# Fitting a minibinder to the surface of a DUF5655 protein

Let us begin with the surface the binder covered: a few beta strands and their neighbouring loops, where aromatic and aliphatic side chains lay among mostly acidic ones. It belonged to our target, a DUF5655 domain-containing protein from Desulfobacca acetoxidans.

The target sequence, possibly a single domain: MELSRDLRARTTRKIDEIKQVWPNLNSLLTSLDKSLTCFQISQVADGHKAIFRFQNDYGLEIFKYFDSDFFEIVVIRFPGEGIDTYEFATDTGVSRFNLGCTEEDIFQICSQVSRLNQA

The starting minibinder, of 92 residues: DEIIRFLDKLGFPEDIRSIIIKAFYLLDNGETPAAIELLDEAFERGETLSDAERQVLRALLRIAWIRLESKGSDDGESAVELAMEVLEAALR

The two are predicted to dock like this:
Amino acid sequence: MELSRDLRARTTRKIDEIKQVWPNLNSLLTSLDKSLTCFQISQVADGHKAIFRFQNDYGLEIFKYFDSDFFEIVVIRFPGEGIDTYEFATDTGVSRFNLGCTEEDIFQICSQVSRLNQA
Amino acid sequence: DEIIRFLDKLGFPEDIRSIIIKAFYLLDNGETPAAIELLDEAFERGETLSDAERQVLRALLRIAWIRLESKGSDDGESAVELAMEVLEAALR
């Protein structure tokens, strides 16, 4: 219970920090309410990382590096439960690597990936 | 062959091209920790990398880390295909 409160507090701070460079994140999450089963925000050495998991067990690795004005997106697949273990998606018809992305690109890629047949 | 064509179109400096080619070789041979070390070293050079150079090197690092964490069930051909997709994405 205490661990859960501490984890939630740390997650809230991470979301607040990333909003400065991803202002429409909450709007996106709201729009994904029915297709997104879970997500995680974390900080890596040189930027911010988000992991999205959709109901079809595909998902996204989304990076926003401190030295870039753009996002980088990797399309992934979750072979098991949770959000900790994933691999590159295969045979999806969606580009696996997406460089120089805007928030609009994130929205479009989310739309494409969440509509894929079950992984 | 295809790698060289994409690198020619991207117009990266020779030192960055050499790093990318060597990273491809290491990943194809299953030497994933060495590829990570090589790619990390490119970022530590202290020189200004272009946006395209950073994007490519970071994406190659993602390939290497995901392969390392997945314990190598992929063949070396798969790693080369992923790396080619990165170069293709950079040209878009």

The binder's helix 4 faced the target's Asp46, Glu61 and Asp67, and joined helix 5 in covering the target's Phe88, Phe97 and Leu99. At each step, a script mutated the best binder so far, the running best. Every structure and outcome here was predicted by a model, and none was checked by experiment.

## Step 1: I63Q

I63Q, in helix 4, was predicted to be severely damaging. Ile63 had rested against the target's Phe88 and Phe97, and the glutamine variant could not be placed reliably. A polar amide was probably a poor partner for those rings.

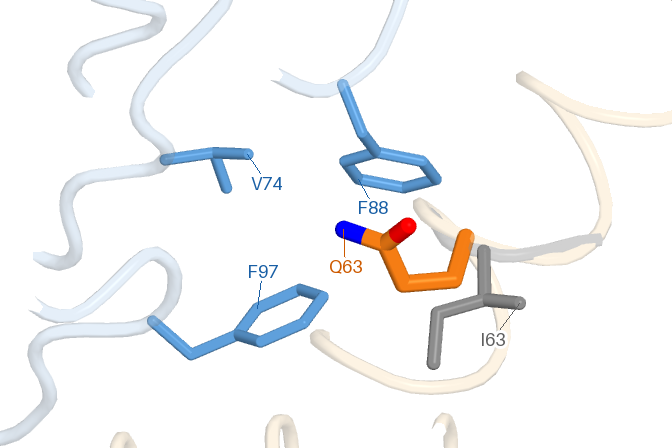
I63Q overlaid on the earlier pose, with the old side chain gray, the new one orange, and target Val74, Phe88 and Phe97 blue. In every panel, a dashed line is a polar contact in that particular model; only those that persist from model to model count as bonds in the text.

## Step 2: R54K/Q55K

With R54K/Q55K in helix 4, predicted affinity was lower. Lys54 kept the salt bridge to target Asp67 but lost arginine's packing against it. Lys55 only grazed target Glu72 and Leu99, where glutamine had packed. Looser fit at either position may have been responsible.

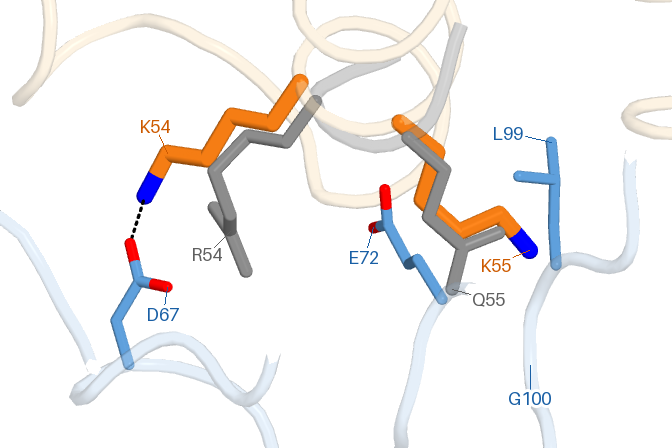
R54K/Q55K with target Asp67, Glu72 and Leu99.

## Step 3: R58Q/E85D

R58Q/E85D, spanning helices 4 and 5, was far inferior by the score. Arg58 had formed salt bridges with target Asp46 and Asp67 and leaned on Tyr65, while Glu85 had paired with target Arg96 and lain against Phe97. No dependable pose remained, and we could not divide the blame between lost charge and shortened reach.

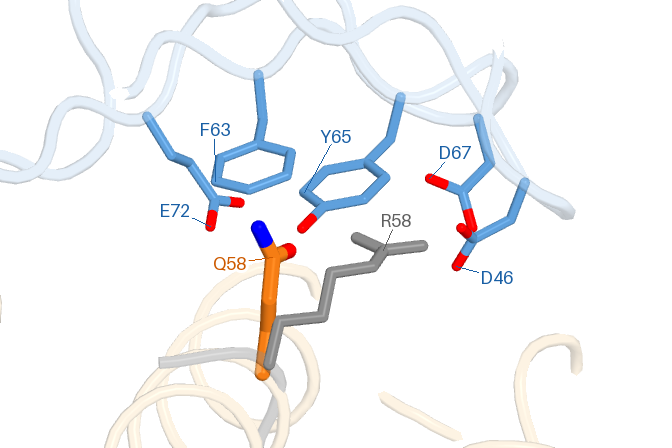
R58Q overlaid on the earlier pose, with target Asp46, Tyr65 and Asp67.

## Step 4: E85F

E85F alone was expected to give a much weaker binder. Glutamate's contacts with target Arg96 and Phe97 gave way to an uncertain placement of the binder. Phenylalanine could offer packing but no negative charge, which suggested that the salt bridge mattered.

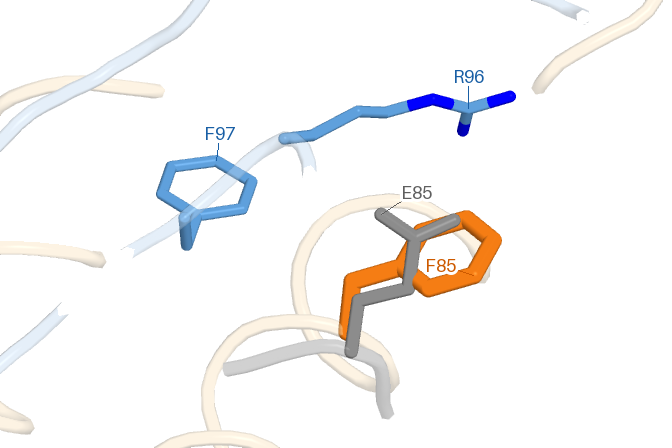
E85F beside target Arg96 and Phe97.

## Step 5: E85N/V86F

Predicted affinity was far lower for E85N/V86F, in helix 5. Both original residues had touched target Phe97, and the variant found no convincing pose. Asparagine removed the charge facing target Arg96, and phenylalanine may have crowded valine's space; either could have sufficed.

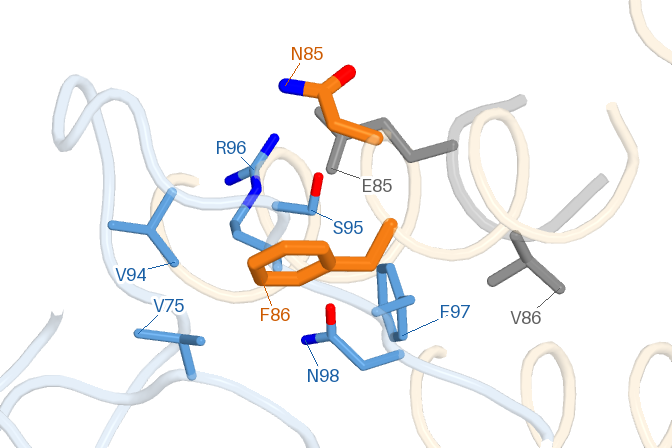
E85N/V86F overlaid on the earlier pose, near target Arg96 and Phe97.

## Step 6: Q55S/L61R

Q55S/L61R, in helix 4, was predicted to be advantageous and became the running best. Ser55 traded glutamine's packing against target Glu72 and Leu99 for a hydrogen bond to that glutamate. Leu61 had lacked a steady partner, whereas Arg61 formed a salt bridge with target Asp46. Both changes plausibly suited this acidic region, though neither was tested alone.

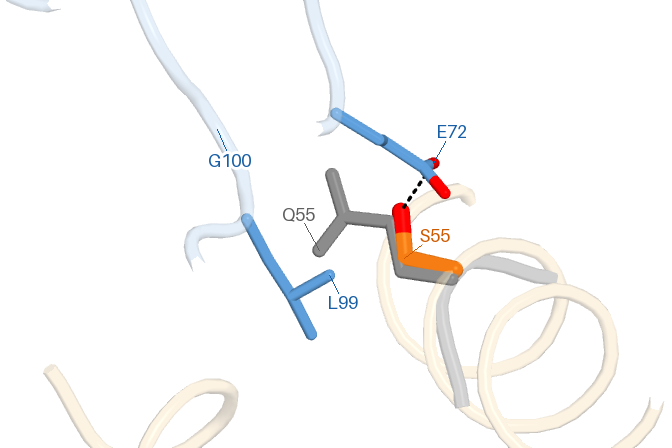
Q55S with target Glu72 and Leu99.

## Step 7: R67A

R67A, further along helix 4, was inferior by the score. Arg67 had only brushed target Phe88, and alanine made no lasting contact. The binder's Ile66 also lost its packing against target Tyr86, so the cost may have been indirect.

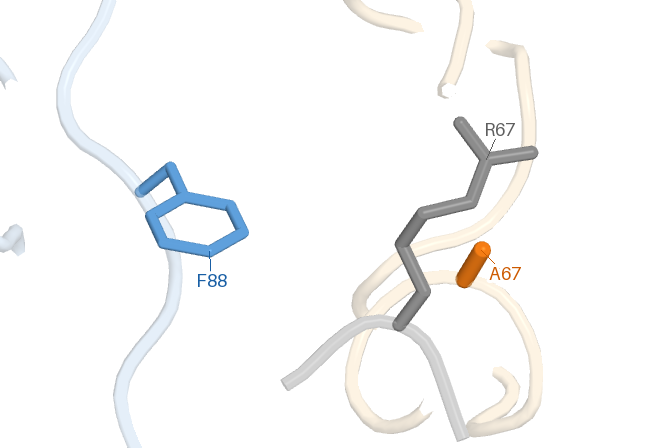
R67A near target Phe88.

## Step 8: R61T/E85V

R61T/E85V was predicted to be highly damaging. It removed the charges that had paired with target Asp46 and Arg96, leaving no reliable pose. That fitted a need for complementary charge, although step 4 had shown that changing Glu85 alone could do comparable harm.

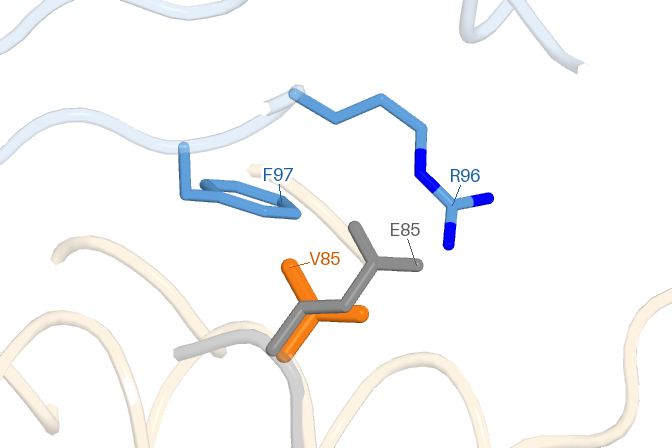
E85V beside target Arg96 and Phe97.

## Step 9: S70I

For S70I, in helix 4, predicted affinity was lower. Serine had skimmed target Tyr86, while isoleucine packed against target Glu87. A hydrophobic group beside a carboxylate may have been a poor match, but the contacts gave no clear explanation.

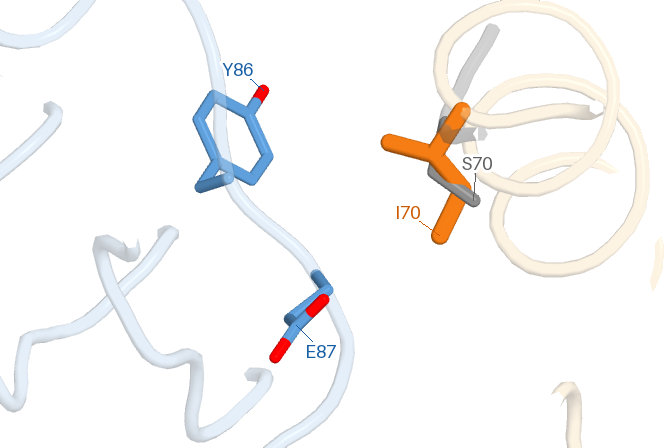
S70I with target Tyr86 and Glu87.

## Step 10: L82H/A89V

L82H/A89V, in helix 5, was predicted to be tolerated, and the running best stood. His82 kept leucine's contacts with target Phe88 and Phe97, and Val89 kept alanine's with target Phe97 and Leu99. Elsewhere, binder Asp75 gained packing against target Thr90, while binder Arg92 lost its hydrogen bond to the backbone of target Phe97. Keeping the rings covered may have been enough.

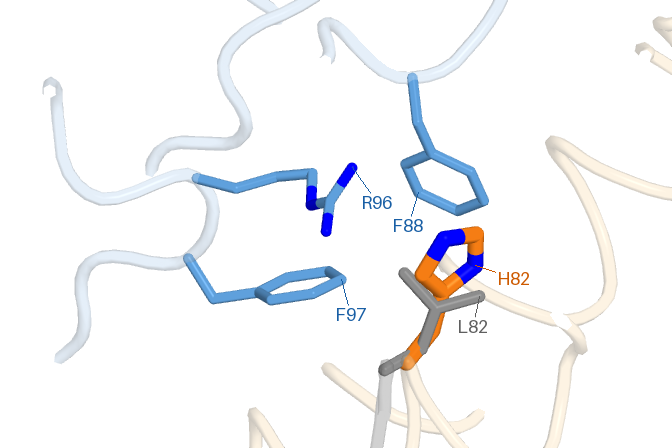
L82H among target Phe88, Arg96 and Phe97.

## Step 11: D51Q/A59M

The D51Q/A59M variant, altered in helix 4, was expected to be a stronger binder and took over as the running best. Asp51 had no stable contact, whereas Gln51 hydrogen-bonded to target Ser68. Ala59 had scarcely reached target Phe97 and Leu99; methionine packed against both and against target Val74, although binder Ala89 lost touch with that leucine.

A long, flexible side chain probably filled spare hydrophobic space, and removing an acid near an acidic target loop may also have helped. The credit belonged to the pair.

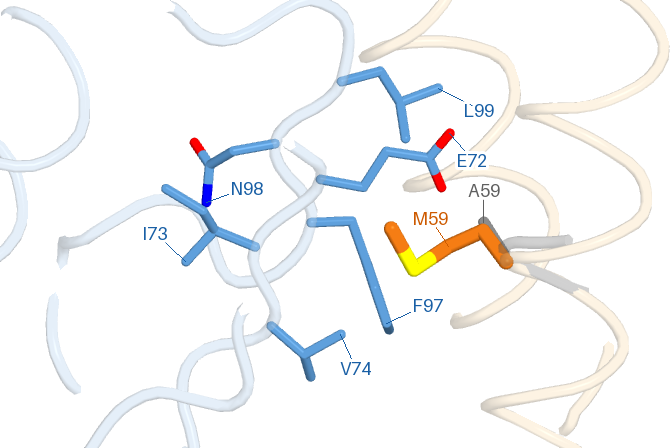
A59M with target Val74, Phe97 and Leu99.

## Step 12: E77F

E77F, in a binder loop, left predicted affinity about the same and was not kept. A salt bridge to target Arg96 gave way to packing against that arginine and target Thr90, and binder Leu82 also gained contact with the arginine. The new packing may have offset the lost ion pair.

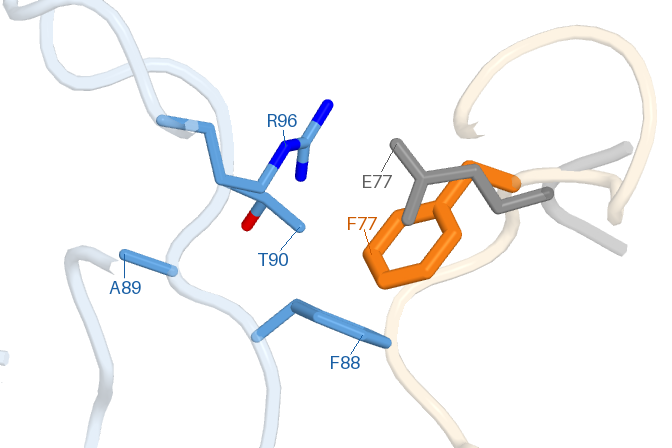
E77F near target Thr90 and Arg96.

## Step 13: L82K/A89K

By the score, L82K/A89K was far inferior. Leu82 had covered target Phe88 and Phe97, and Ala89 had touched the latter; with lysines, no trustworthy pose emerged. Since histidine and valine had been tolerated here, burying charge was a likely problem.

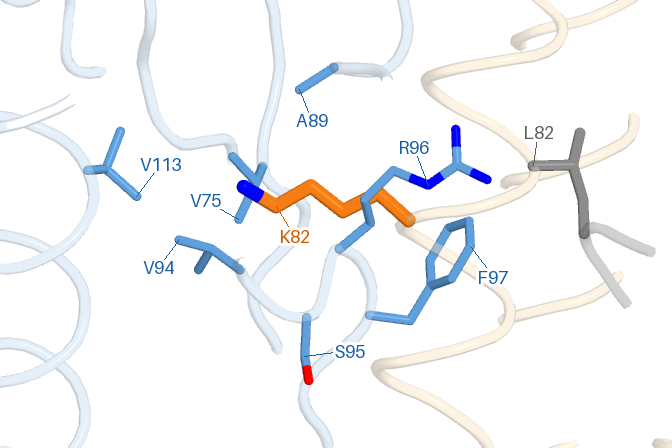
L82K overlaid on the earlier pose, near target Val94, Arg96 and Phe97.

## Step 14: E85D/A89Y

A much weaker binder was expected from E85D/A89Y. Yet Asp85 retained glutamate's salt bridge to target Arg96 and its packing against Phe97, and Tyr89 extended alanine's contact with target Phe97 to Asn98 and Leu99. The contacts did not explain the loss, though a shorter acid or a bulky ring might have strained the fit.

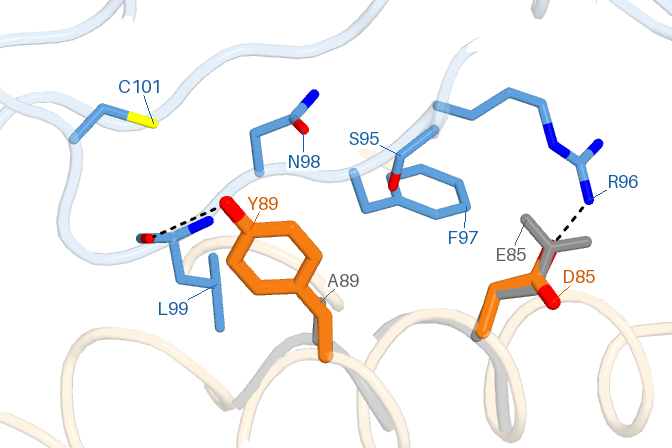
E85D/A89Y with target Arg96, Phe97, Asn98 and Leu99.

## Step 15: R67H/E77K

R67H/E77K was roughly level by the score and was not carried forward. Arg67's light touch on target Phe88 and Glu77's salt bridge to target Arg96 both vanished. Binder Arg58, Met59 and Ile63 also lost contacts with target Asp46, Leu99 and Phe88, respectively. Perhaps in compensation, binder Gln51 gained packing and hydrogen bonds with target Asp69.

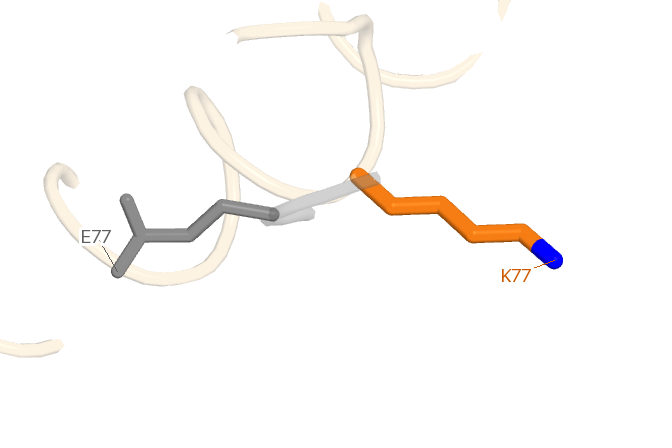
E77K with the old binder overlaid on the new pose and no target residue near enough to draw.

## Step 16: R58Q/A89G

R58Q/A89G was predicted to be very damaging. Gln58 still lay against target Tyr65 but lost the salt bridges to Asp46 and Asp67, and Gly89 no longer touched target Phe97. Binder Ser55 and Val86 gained packing against target Leu99 without rescuing the design. Lost charge was a plausible cause, as in step 3, but glycine could also have loosened helix 5.

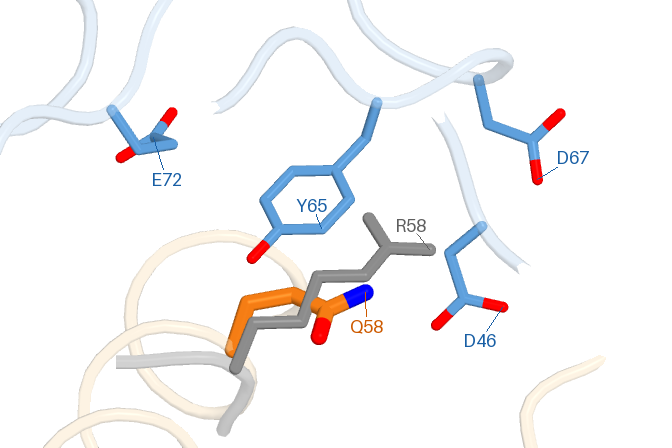
R58Q with target Asp46, Tyr65 and Asp67.

## Step 17: L68G

With L68G in helix 4, predicted affinity was higher, giving a new running best. Neither leucine nor glycine made steady contact with the target, but binder Ile66 gained packing against target Glu87. The helix may have settled differently, although direct contacts left the gain unexplained.

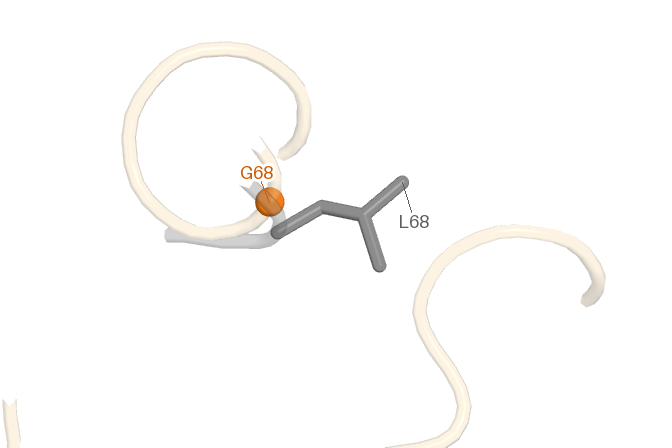
L68G, with no target residue close enough to show.

## Step 18: D75M

D75M, in a binder loop, was markedly inferior by the score. Asp75 had no steady partner, while methionine lay against target Phe88. Binder Ser55 and Ala89 gained packing against target Leu99 and Phe97, respectively, and binder Ile66 lost its contact with target Glu87. These shifts hardly explained so large a drop; perhaps aspartate had supported the loop's shape.

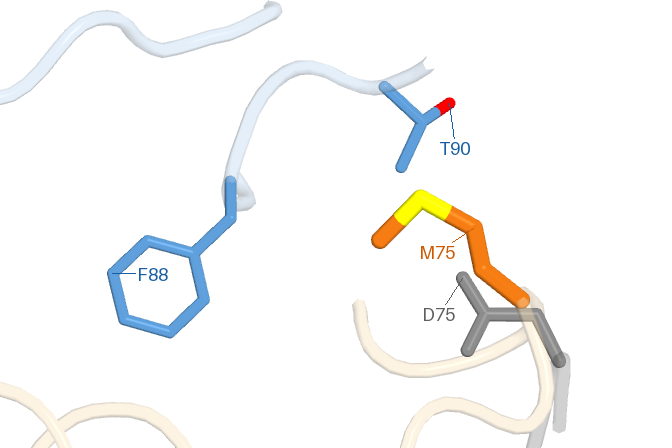
D75M near target Phe88 and Thr90.

## What this target wanted from a binder

The overall best design came from step 17 and carried D51Q/Q55S/A59M/L61R/L68G. It was far superior to the start by the score, with a confidently predicted interface.

Its sequence: DEIIRFLDKLGFPEDIRSIIIKAFYLLDNGETPAAIELLDEAFERGETLSQAERSVLRMLRRIAWIRGESKGSDDGESAVELAMEVLEAALR

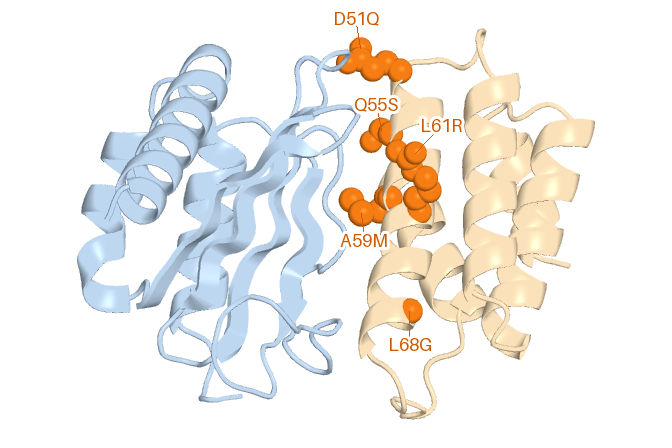
The final complex, with the target pale blue, the binder pale orange and side chains that differ from the start as orange spheres.

So what should we take away? The predictions favored uncharged, largely hydrophobic cover for the target's Val74, Phe88, Phe97 and Leu99, supplied by binder Met59, Ile63, Ile66, Leu82 and Val86. Toward the target's Asp46, Glu61 and Asp67, the preferred design presented arginines at binder positions 54, 58, 61 and 62, with neutral hydrogen bonders nearby at 51 and 55. Binder positions 62 and 66 were never varied, so their roles rested on modelled contacts alone.

Opposite target Arg96, the predictions favored glutamate at binder position 85. Every variant that replaced it fared far worse, though only E85F did so in isolation. The binder's Glu77, which paired with the same arginine, was replaceable. Glycine at binder position 68 was also favored, without steady contact with the target.

The predictions argued against glutamine at binder position 63 and against combinations that neutralized Arg58 or put lysines at 82 and 89. Nor did they reward extra packing in itself: isoleucine at 70, methionine at 75 and tyrosine at 89 all packed against the target, and all appeared in designs with lower predicted affinity.